Client: An isoleucine in a target loop sits against this antibody's heavy chain. The target is the PUA domain of yeast translation machinery-associated protein 64, and the binder is an Fv.

Target sequence: LPIVLTHGFVIEEHLFNGANLMISGSIPPFDPRCKIGTLCGIASKQAPETVLAIGIVELDLPSFDKVIGETGVAVKIIHHFN

Starting design: VH: EVQLVQSGAEVKKPGESLKISCKGSGYKFTHDAIGWVRQMPGKGLEWMGIILPLIGRTRYSPSFQGQVTISADKSITTAYLQWSSLKASDTAMYYCAREVFTRNVVIQHWGQGTLVTVSS VL: DIVMTQTPLSSPVTLGQPASISCRSSQSLLFSDGRNYLYWLQQRPGQPPRLLIYEASKRASGVPDRFSGSGAGTDFTLKISRVEAEDVGVYYCMQNVRPPYTFGGGTKVEIK

The two are predicted to dock like this:
Amino acid sequence: LPIVLTHGFVIEEHLFNGANLMISGSIPPFDPRCKIGTLCGIASKQAPETVLAIGIVELDLPSFDKVIGETGVAVKIIHHFN
Amino acid sequence: EVQLVQSGAEVKKPGESLKISCKGSGYKFTHDAIGWVRQMPGKGLEWMGIILPLIGRTRYSPSFQGQVTISADKSITTAYLQWSSLKASDTAMYYCAREVFTRNVVIQHWGQGTLVTVSS
Amino acid sequence: DIVMTQTPLSSPVTLGQPASISCRSSQSLLFSDGRNYLYWLQQRPGQPPRLLIYEASKRASGVPDRFSGSGAGTDFTLKISRVEAEDVGVYYCMQNVRPPYTFGGGTKVEIK
């Protein structure tokens, strides 16, 4: 299961409240397997081994070098472990 | 209510440094981005760059990369725009704007503007 | 960079008459999620910009329904159905589909 990293505040303030993971809140580099339609886990950079949500990749994540200022949903969240 | 309050107008000479501020209130400052926009006298709007205050990450428009520094102090909910050596061409109105990070609506709230005049 | 071109540059209108402002982009603003990342801003004299329309056609909170946005892809229009004195100012289109964010050159609406 590929893992997409994000910031703890994104998980706590947004994902646990039902929001999707936006590309601008994600942390590159991305796992090459994270193509559109791929099932992935979401973890914070601070605890990358602890999956806190599961979702479907919505953007070609490996193509992004920088994320700040970019637009769009990176991962559509289908379940979170709050 | 969301408010962005900018520092007051500045009159400077070429070669001087300057740091102007944008203080956010009424929302969780660290979790949305702050963008900076320049408007030269009688001209349109130009996006300069963006910062996410929680982590200090920035992205500059190529036109402004290396020309200004964008920073933030999250402990006082304030973003900054800074020049190490001002030029007469830096004379402009500068706006900060809140860019909602987790939604598709950006530049939703604007500061009142800071007029910077650089003349010899 | 995505170039945003507005026409007309100036739009003098009679009170109560409609105004129409065009914005064309050098690249499509339609994103893979089906949304057009096109914004309309109003700048009244002496004031900061104000968001009017987002996603090409959605009015921001507090914006009167006489303002409407339309269009998709590369061609967008802002319409004011009946211009009022408070609508005097400069209107800008903006895109954020990709950095750097870019603005149109502005259209000045004034009462003749």
């Amino acid at each position: 299961l590929p893992i997409v990293l994000t910031h703890g505040f994104v998980i706590e303030e947004h994902l646990f409240n039902g929001a999707n993971l936006m590309i601008s809140g994600s942390i590159p580099p991305f796992d090459p397997r994270c193509k559109i339609g791929t099932l992935c886990g979401i973890a914070s950079k601070q605890a990358p081994e602890t999956v806190l949500a599961i979702g479907i990749v919505e953007l070609d994540l490996p193509s992004f070098d920088k994320v700040i200022g970019e637009t769009g949903v990176a991962v559509k969240i289908i379940h979170h472990f709050n | 209510e969301v408010q962005l309050v900018q520092s007051g107008a500045e009159v400077k000479k070429p070669g001087e440094s300057l740091k102007i501020s944008c203080k956010g209130s009424g929302y969780k400052f660290t979790h949305d981005a702050i963008g900076w926009v320049r408007q030269m006298p009688g001209k349109g709007l130009e996006w300069m760059g963006i910062i996410l205050p929680l982590i200090g990450r920035t992205r500059y428009s190529p036109s402004f990369q290396g020309q200004v520094t964008i920073s933030a102090d999250k402990s006082i909910t304030t973003a900054y725009l800074q020049w190490s050596s001002l030029k007469a061409s830096d004379t402009a109105m500068y706006y900060c704007a809140r860019e909602v990070f987790t939604r598709n609506v950006v530049i939703q709230h604007w500061g009142q503007g800071t007029l910077v005049t650089v003349s010899s | 960079d995505i170039v945003m071109t507005q026409t007309p540059l100036s739009s003098p209108v009679t009170l109560g008459q409609p105004a129409s402002i065009s914005c064309r982009s050098s690249q499509s603003l339609l994103f893979s999620d089906g949304r057009n990342y096109l914004y309309w801003l109003q700048q009244r004299p002496g004031q900061p910009p104000r968001l009017l329309i987002y996603e090409a056609s959605k009015r921001a909170s507090g914006v009167p329904d006489r303002f409407s946005g339309s269009g998709a892809g590369t061609d967008f229009t802002l319409k004011i159905s009946r211009v009022e004195a408070e609508d005097v100012g400069v209107y800008y289109c903006m895109q954020n589909v990709r950095p750097p964010y870019t603005f149109g050159g502005g259209t000045k609406v004034e009462i003749k």

How should I read the mutants?

Consultant: Structures and outcomes are computed rather than measured, with each effect drawn from a comparison of predicted interfaces. Numbering runs sequentially along each chain, making your isoleucine target I68. Each mutant is built on and compared with the working design, the best so far.

Client: What does heavy-chain R57E, in CDR-H2, do?

Consultant: It is predicted to bind better and becomes the working design. The arginine only grazes target I68, whereas glutamate rests against it. Heavy-chain T58 and R59 gain hydrogen bonds to target K66, though R59 loses its packing against I68. Removing a positive charge near a lysine may let the loop settle closer.

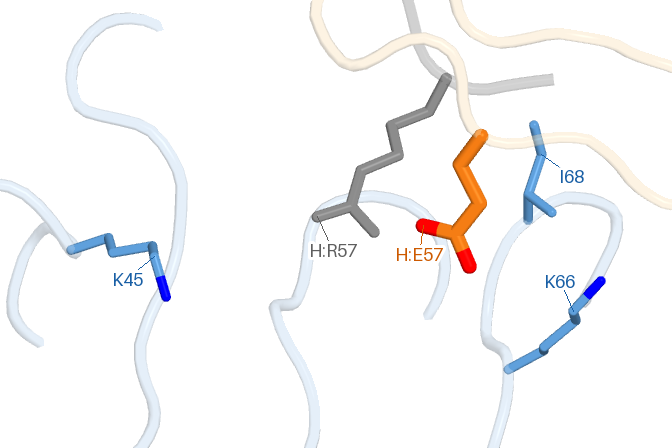
Heavy-chain R57E with target K45, K66 and I68, showing the old side chain in gray, the new in orange and the target's residues in blue. The close-ups each come from a single predicted structure, whose polar contacts are dashed; a bond that most other predictions lack is treated as absent in the text.

Client: And heavy-chain L52Y with light-chain V97Y?

Consultant: That mutant is expected to be a far weaker binder. The leucine lies at the edge of target H7 and I68, and the valine skims target T71. Tyrosines may be too bulky here, but the mutant has no reliable predicted placement, and neither mutation can be singled out.

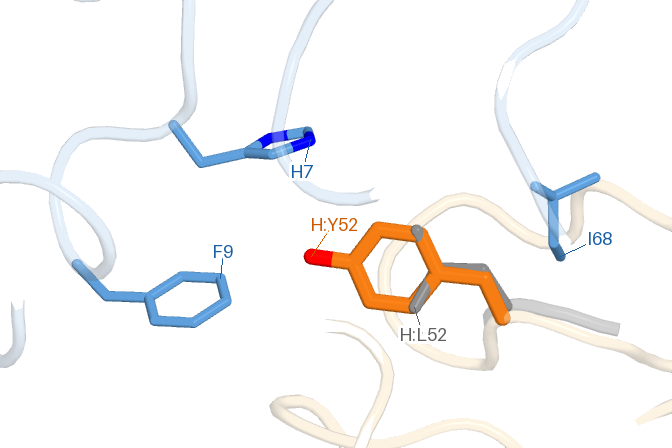
Heavy-chain L52Y with target H7, F9 and I68.

Client: How about heavy-chain R59E and F101S together?

Consultant: They are expected to reduce affinity sharply. Heavy-chain R59 forms a salt bridge with target E70 and hydrogen bonds to the target backbone at K66 and I68; heavy-chain F101 covers target F9, S24 and G25. The new arrangement is uncertain, but glutamate could repel E70, and serine offers little surface in place of a ring.

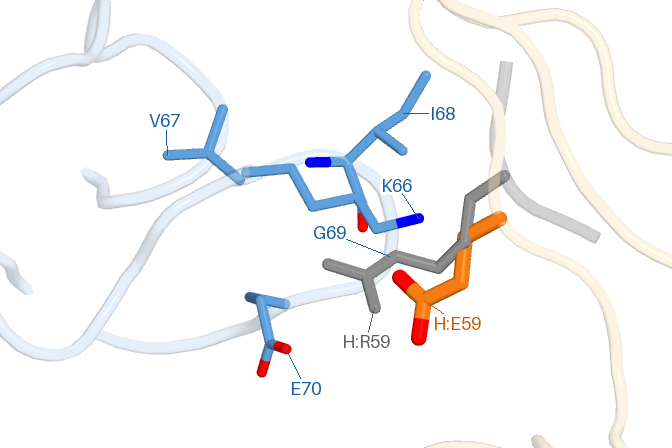
Heavy-chain R59E beside target residues K66 through E70.

Client: What comes of heavy-chain T102V, in CDR-H3?

Consultant: Predicted binding is about the same, so threonine stays. Valine has a similar shape and still leans on target H14, but lacks the hydroxyl that hydrogen-bonds to it. That bond apparently adds little here.

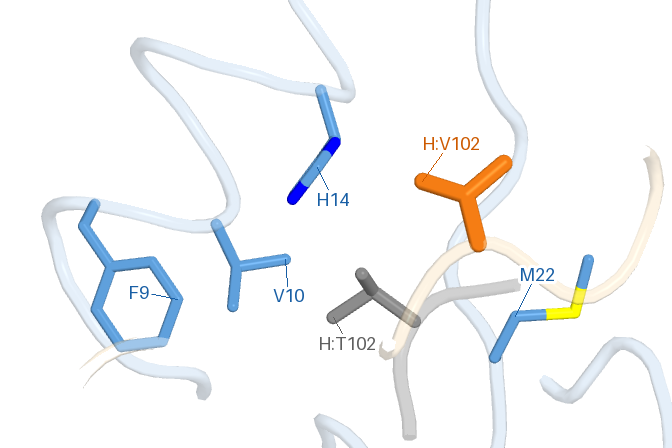
Heavy-chain T102V with target F9, V10, H14 and M22.

Client: And heavy-chain F101R?

Consultant: It is predicted to bind far worse. Phenylalanine lays a flat, nonpolar ring against target F9, S24 and G25, whereas the arginine mutant cannot be placed with confidence. This patch probably accommodates a flexible, charged side chain poorly.

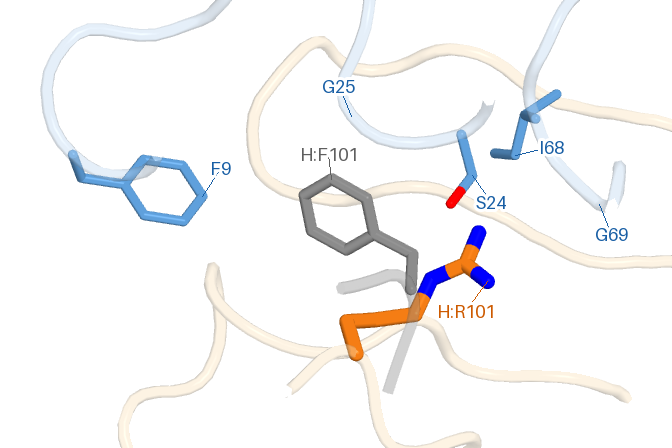
Heavy-chain R101 from the F101R mutant laid onto the earlier design's pose, with target F9, S24, G25, I68 and G69.

Client: What about heavy-chain I51M, in CDR-H2?

Consultant: Expected affinity is essentially unchanged, and isoleucine stays. Both side chains merely brush target I68, so the position seems peripheral to the interface.

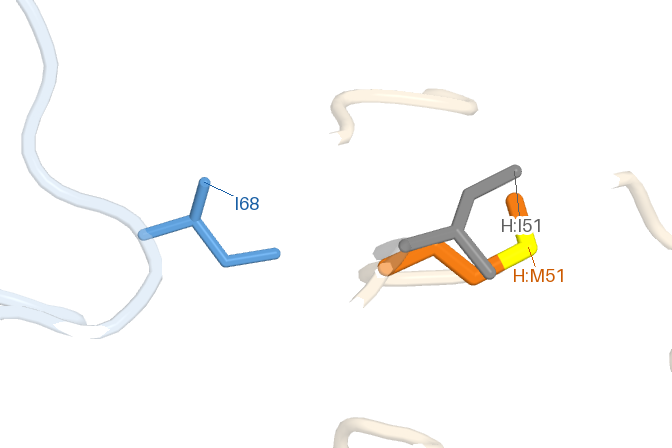
Heavy-chain I51M with target I68.

Client: And its neighbour, heavy-chain L52T?

Consultant: This one is expected to be a weaker binder. Leucine makes glancing contact with target H7 and I68, and threonine retains only that with I68. Such faint contacts explain little, though a smaller, more polar side chain may fill the space less well.

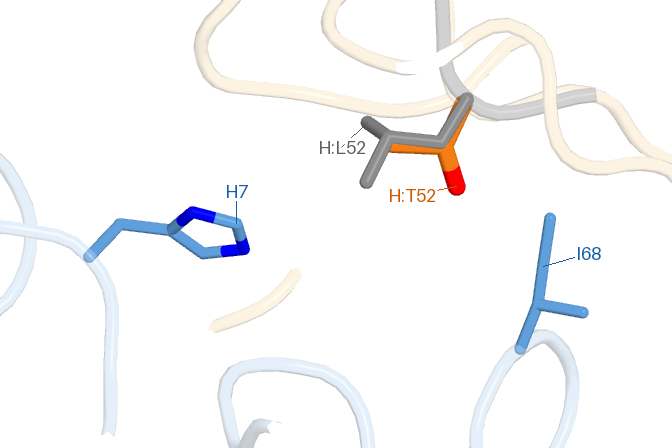
Heavy-chain L52T with target H7 and I68.

Client: How does heavy-chain I50L fare?

Consultant: It is predicted to bind worse. Either isomer sits against target I68, but heavy-chain R59 trades its hydrogen bond to the target K66 backbone for packing against I68. Moving the side chain's branch point may disturb its neighbours.

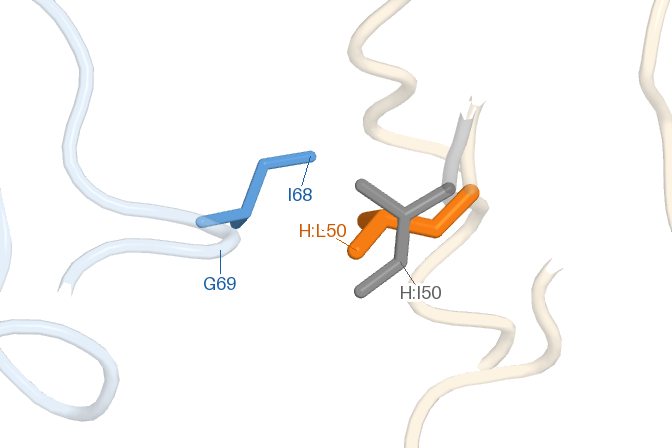
Heavy-chain I50L with target I68 and G69.

Client: What happens with heavy-chain E57R plus light-chain P99M?

Consultant: The pair is expected to reduce affinity greatly. In the working design, the glutamate meets target I68 and the CDR-L3 proline lies against target G69 and E70; the mutant's contacts are too uncertain to describe. It undoes the earlier favorable mutation, and losing proline may also loosen CDR-L3.

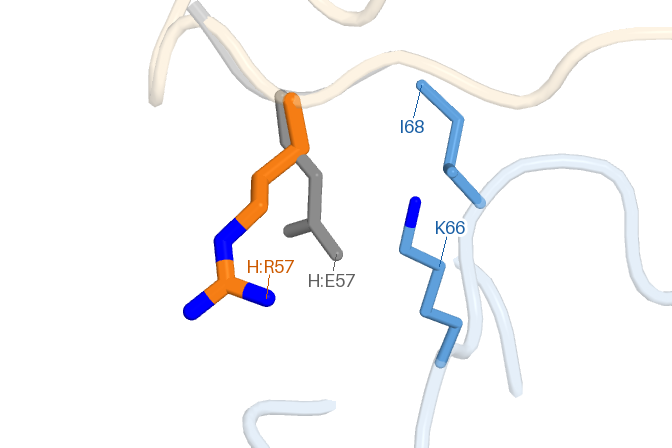
Heavy-chain E57R laid onto the earlier design's pose, with target K66 and I68.

Client: And heavy-chain I55V with V105K?

Consultant: This mutant is expected to be a stronger binder, and both mutations carry forward. Heavy-chain V105 has no lasting target contact, whereas lysine hydrogen-bonds to target T71 and the backbone of target G69 and E70. Valine at 55 withdraws from target H7. Heavy-chain R103 replaces T102 in packing against target H14, and the light-chain V97 backbone bonds to T71. Lysine's amine suits backbone carbonyls and plausibly drives the gain, but it is not tested alone.

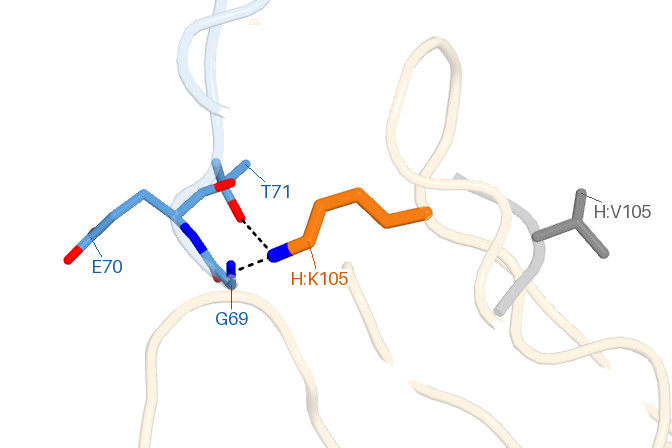
Heavy-chain V105K with target G69, E70 and T71, the old binder laid onto the new pose.

Client: What does light-chain V97P do in CDR-L3?

Consultant: It is predicted to bind worse. The backbone hydrogen bond to target T71 survives, but valine's packing against that residue goes. Heavy-chain K105 gains contact with target E70, apparently too little to compensate.

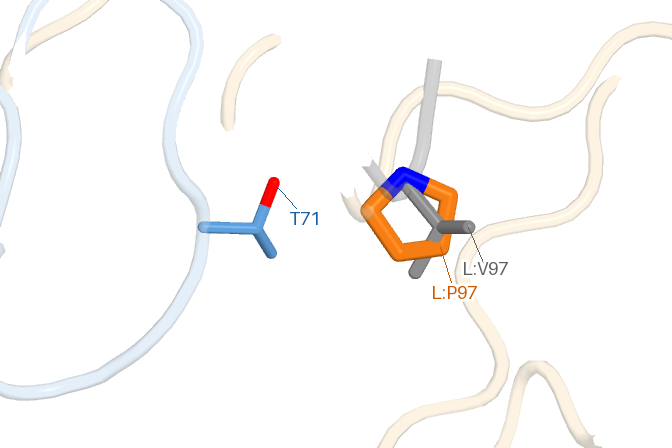
Light-chain V97P with target T71.

Client: How about heavy-chain T102D with light-chain Y37L and Y101L?

Consultant: Together they are expected to reduce affinity. Aspartate gives up threonine's contacts with target F9 and H14, while the leucines fall back from target T71 and G69, respectively. Heavy-chain E57 gains a hydrogen bond to the target I68 backbone, but heavy-chain F101 loses one to target S24. All three mutated positions lose contact, so any could contribute.

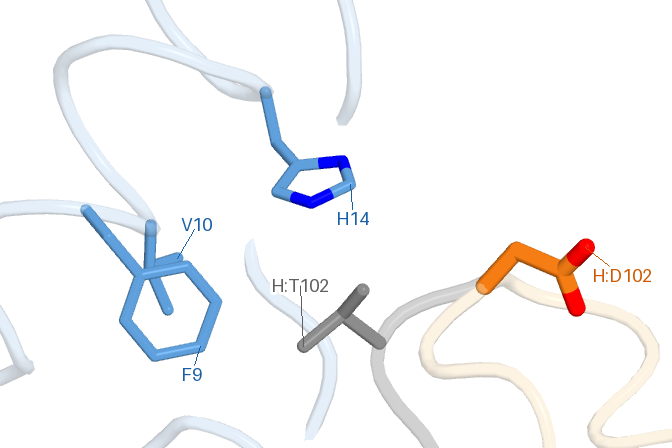
Heavy-chain T102D with target F9, V10 and H14.

Client: And heavy-chain H31R with I34L, in CDR-H1?

Consultant: Predicted affinity holds about level, and neither is kept. Arginine preserves histidine's contact with target F9 and turns a hydrogen bond with target E13 into a salt bridge. However, heavy-chain K28 loses its own bridge to E13, so the changes may cancel. Neither residue at 34 engages the target consistently.

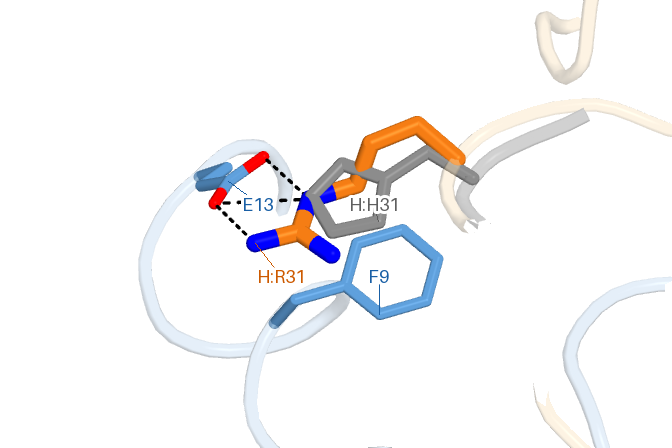
Heavy-chain H31R with target F9 and E13.

Client: What about heavy-chain E57R, F101Y and K105N?

Consultant: The combination is predicted to bind better and becomes the working design. The ring at 101 shifts from target F9 and S24 toward target V10, H14 and M22, and tyrosine hydrogen-bonds to the M22 backbone. Asparagine retains only lysine's bond to the target E70 backbone. Arginine, like glutamate, rests on target I68, now joined by heavy-chain L52 and R59, although hydrogen bonds to target K66, V67 and H14 disappear. Tyrosine may help by adding a polar anchor while keeping the ring, but its share is not isolated.

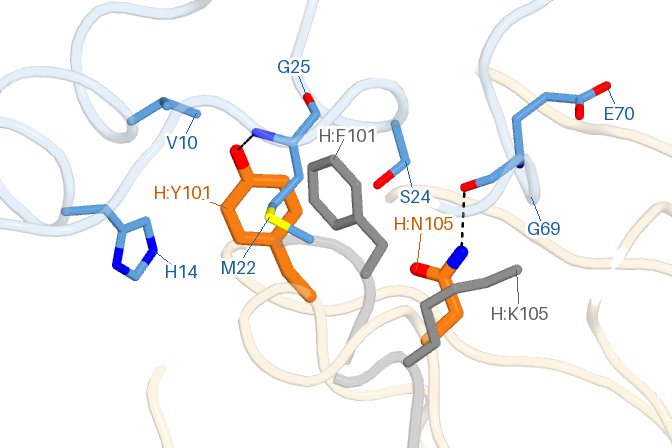
Heavy-chain F101Y and K105N with target V10, H14, M22, S24, G25, G69 and E70.

Client: And heavy-chain V55D, in CDR-H2?

Consultant: It is expected to enhance affinity and is carried forward. Valine simply lies against target H7; aspartate keeps that contact and adds a hydrogen bond, as a carboxylate readily does with histidine. Heavy-chain R57 also bonds to H7, and heavy-chain N105 to target S24. This polar network probably outweighs the lost packing between heavy-chain H31 and target E13.

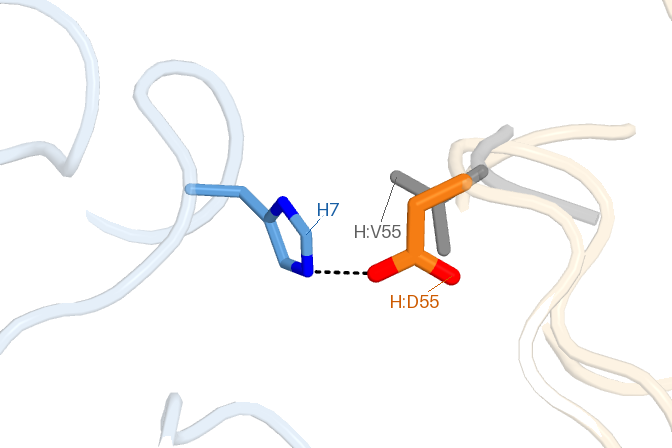
Heavy-chain V55D with target H7.

Client: How does heavy-chain R59N with light-chain S32W fare?

Consultant: The mutant is expected to be a much weaker binder. Asparagine keeps arginine's contacts with target I68 but loses the salt bridge to target E70. Where serine skims target L59, tryptophan presses on target E58. The binder shifts, and heavy-chain N104 loses its bond to the target G72 backbone. Lost charge, added bulk or both could be responsible.

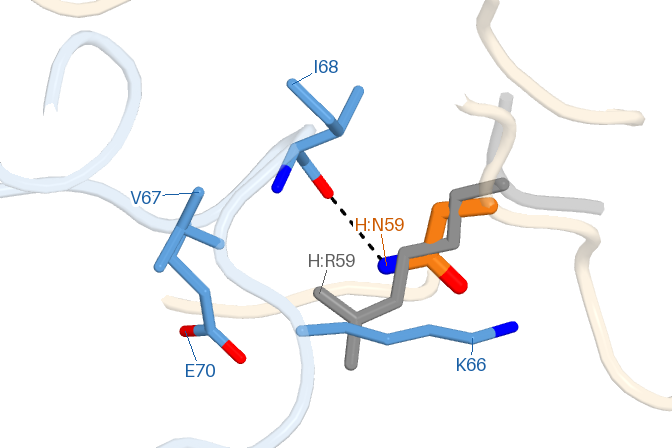
Heavy-chain R59N with target K66, V67, I68 and E70.

Client: What about heavy-chain N105K with light-chain S32N and P99R?

Consultant: It is predicted to bind far worse. Lysine exchanges asparagine's bond to target S24 for bonds to target G69 and T71. Light-chain N32 reaches the target E58 backbone, and light-chain R99 replaces proline's packing against target E70 with a salt bridge. Elsewhere, heavy-chain Y101 leaves target V10 and H14, and heavy-chain R57 loses its bond to target H7. The new polar contacts seem to come at the expense of the wider fit.

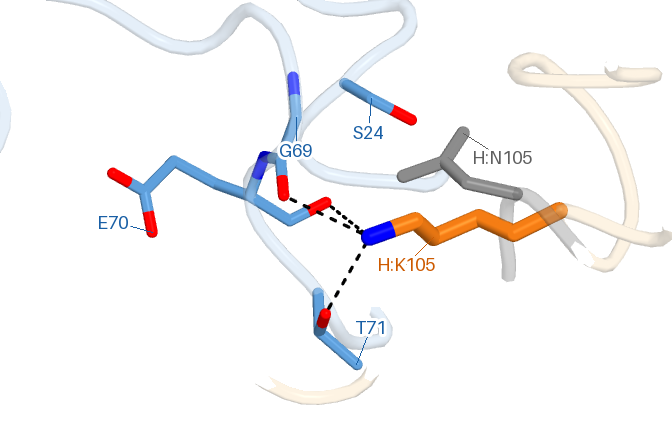
Heavy-chain N105K with target S24, G69, E70 and T71.

Client: And light-chain F31M, in CDR-L1?

Consultant: That is expected to reduce affinity. Phenylalanine spans target L59, T71 and G72, while methionine only grazes the first two. Heavy-chain N104 also loses its hold on T71 and G72. Despite some new contacts elsewhere, a broad ring seems to suit this surface better than a flexible chain.

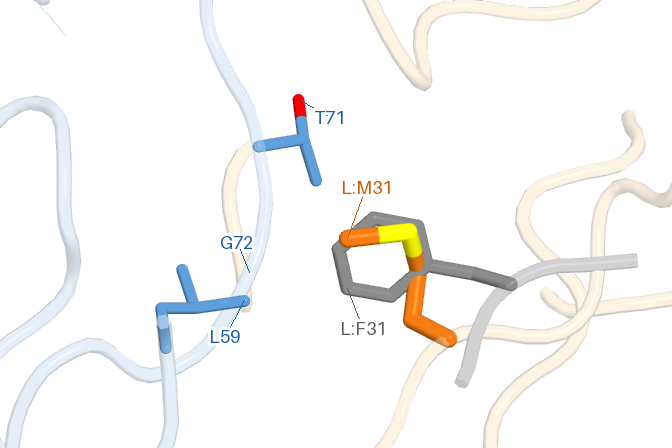
Light-chain F31M with target L59, T71 and G72.

Client: Which design ranks highest overall?

Consultant: The one carrying heavy-chain I55D, F101Y and V105N relative to the start, with arginine back at 57. It is predicted to bind far better than the starting design, and its interface is modelled with confidence.

Final design: VH: EVQLVQSGAEVKKPGESLKISCKGSGYKFTHDAIGWVRQMPGKGLEWMGIILPLDGRTRYSPSFQGQVTISADKSITTAYLQWSSLKASDTAMYYCAREVYTRNNVIQHWGQGTLVTVSS VL: DIVMTQTPLSSPVTLGQPASISCRSSQSLLFSDGRNYLYWLQQRPGQPPRLLIYEASKRASGVPDRFSGSGAGTDFTLKISRVEAEDVGVYYCMQNVRPPYTFGGGTKVEIK

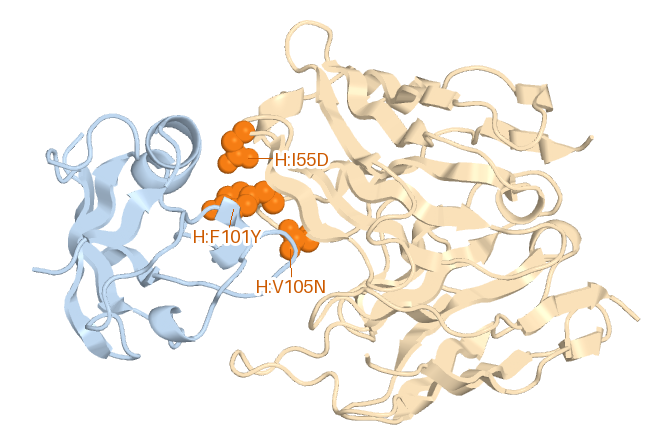
The whole final complex, with the target in pale blue, the binder in pale orange and side chains that differ from the start as orange spheres.

Client: So what does this target want from a binder?

Consultant: The predictions favor enclosing the target loop from I68 to G72 with both chains. Hydrophobic heavy-chain I50 and L52 meet target I68, positive heavy-chain R59 pairs with target E70, and a hydrogen-bond donor at heavy-chain 105 reaches the loop's backbone. Light-chain F31, Y37 and Y101 add aromatic surfaces, alongside the compact light-chain P99.

Beyond that loop, they favor an aromatic ring at heavy-chain 101, with tyrosine reaching the target M22 backbone, and aspartate at heavy-chain 55 facing target H7. Heavy-chain 31, 34, 51 and 102 tolerate the conservative changes tried.

They disfavor arginine at heavy-chain 101, leucine at heavy-chain 50, threonine at heavy-chain 52, methionine at light-chain 31 and proline at light-chain 97. Every mutant replacing heavy-chain R59 or light-chain P99 is also predicted to bind far worse, though always alongside other mutations, so keeping both is the cautious choice.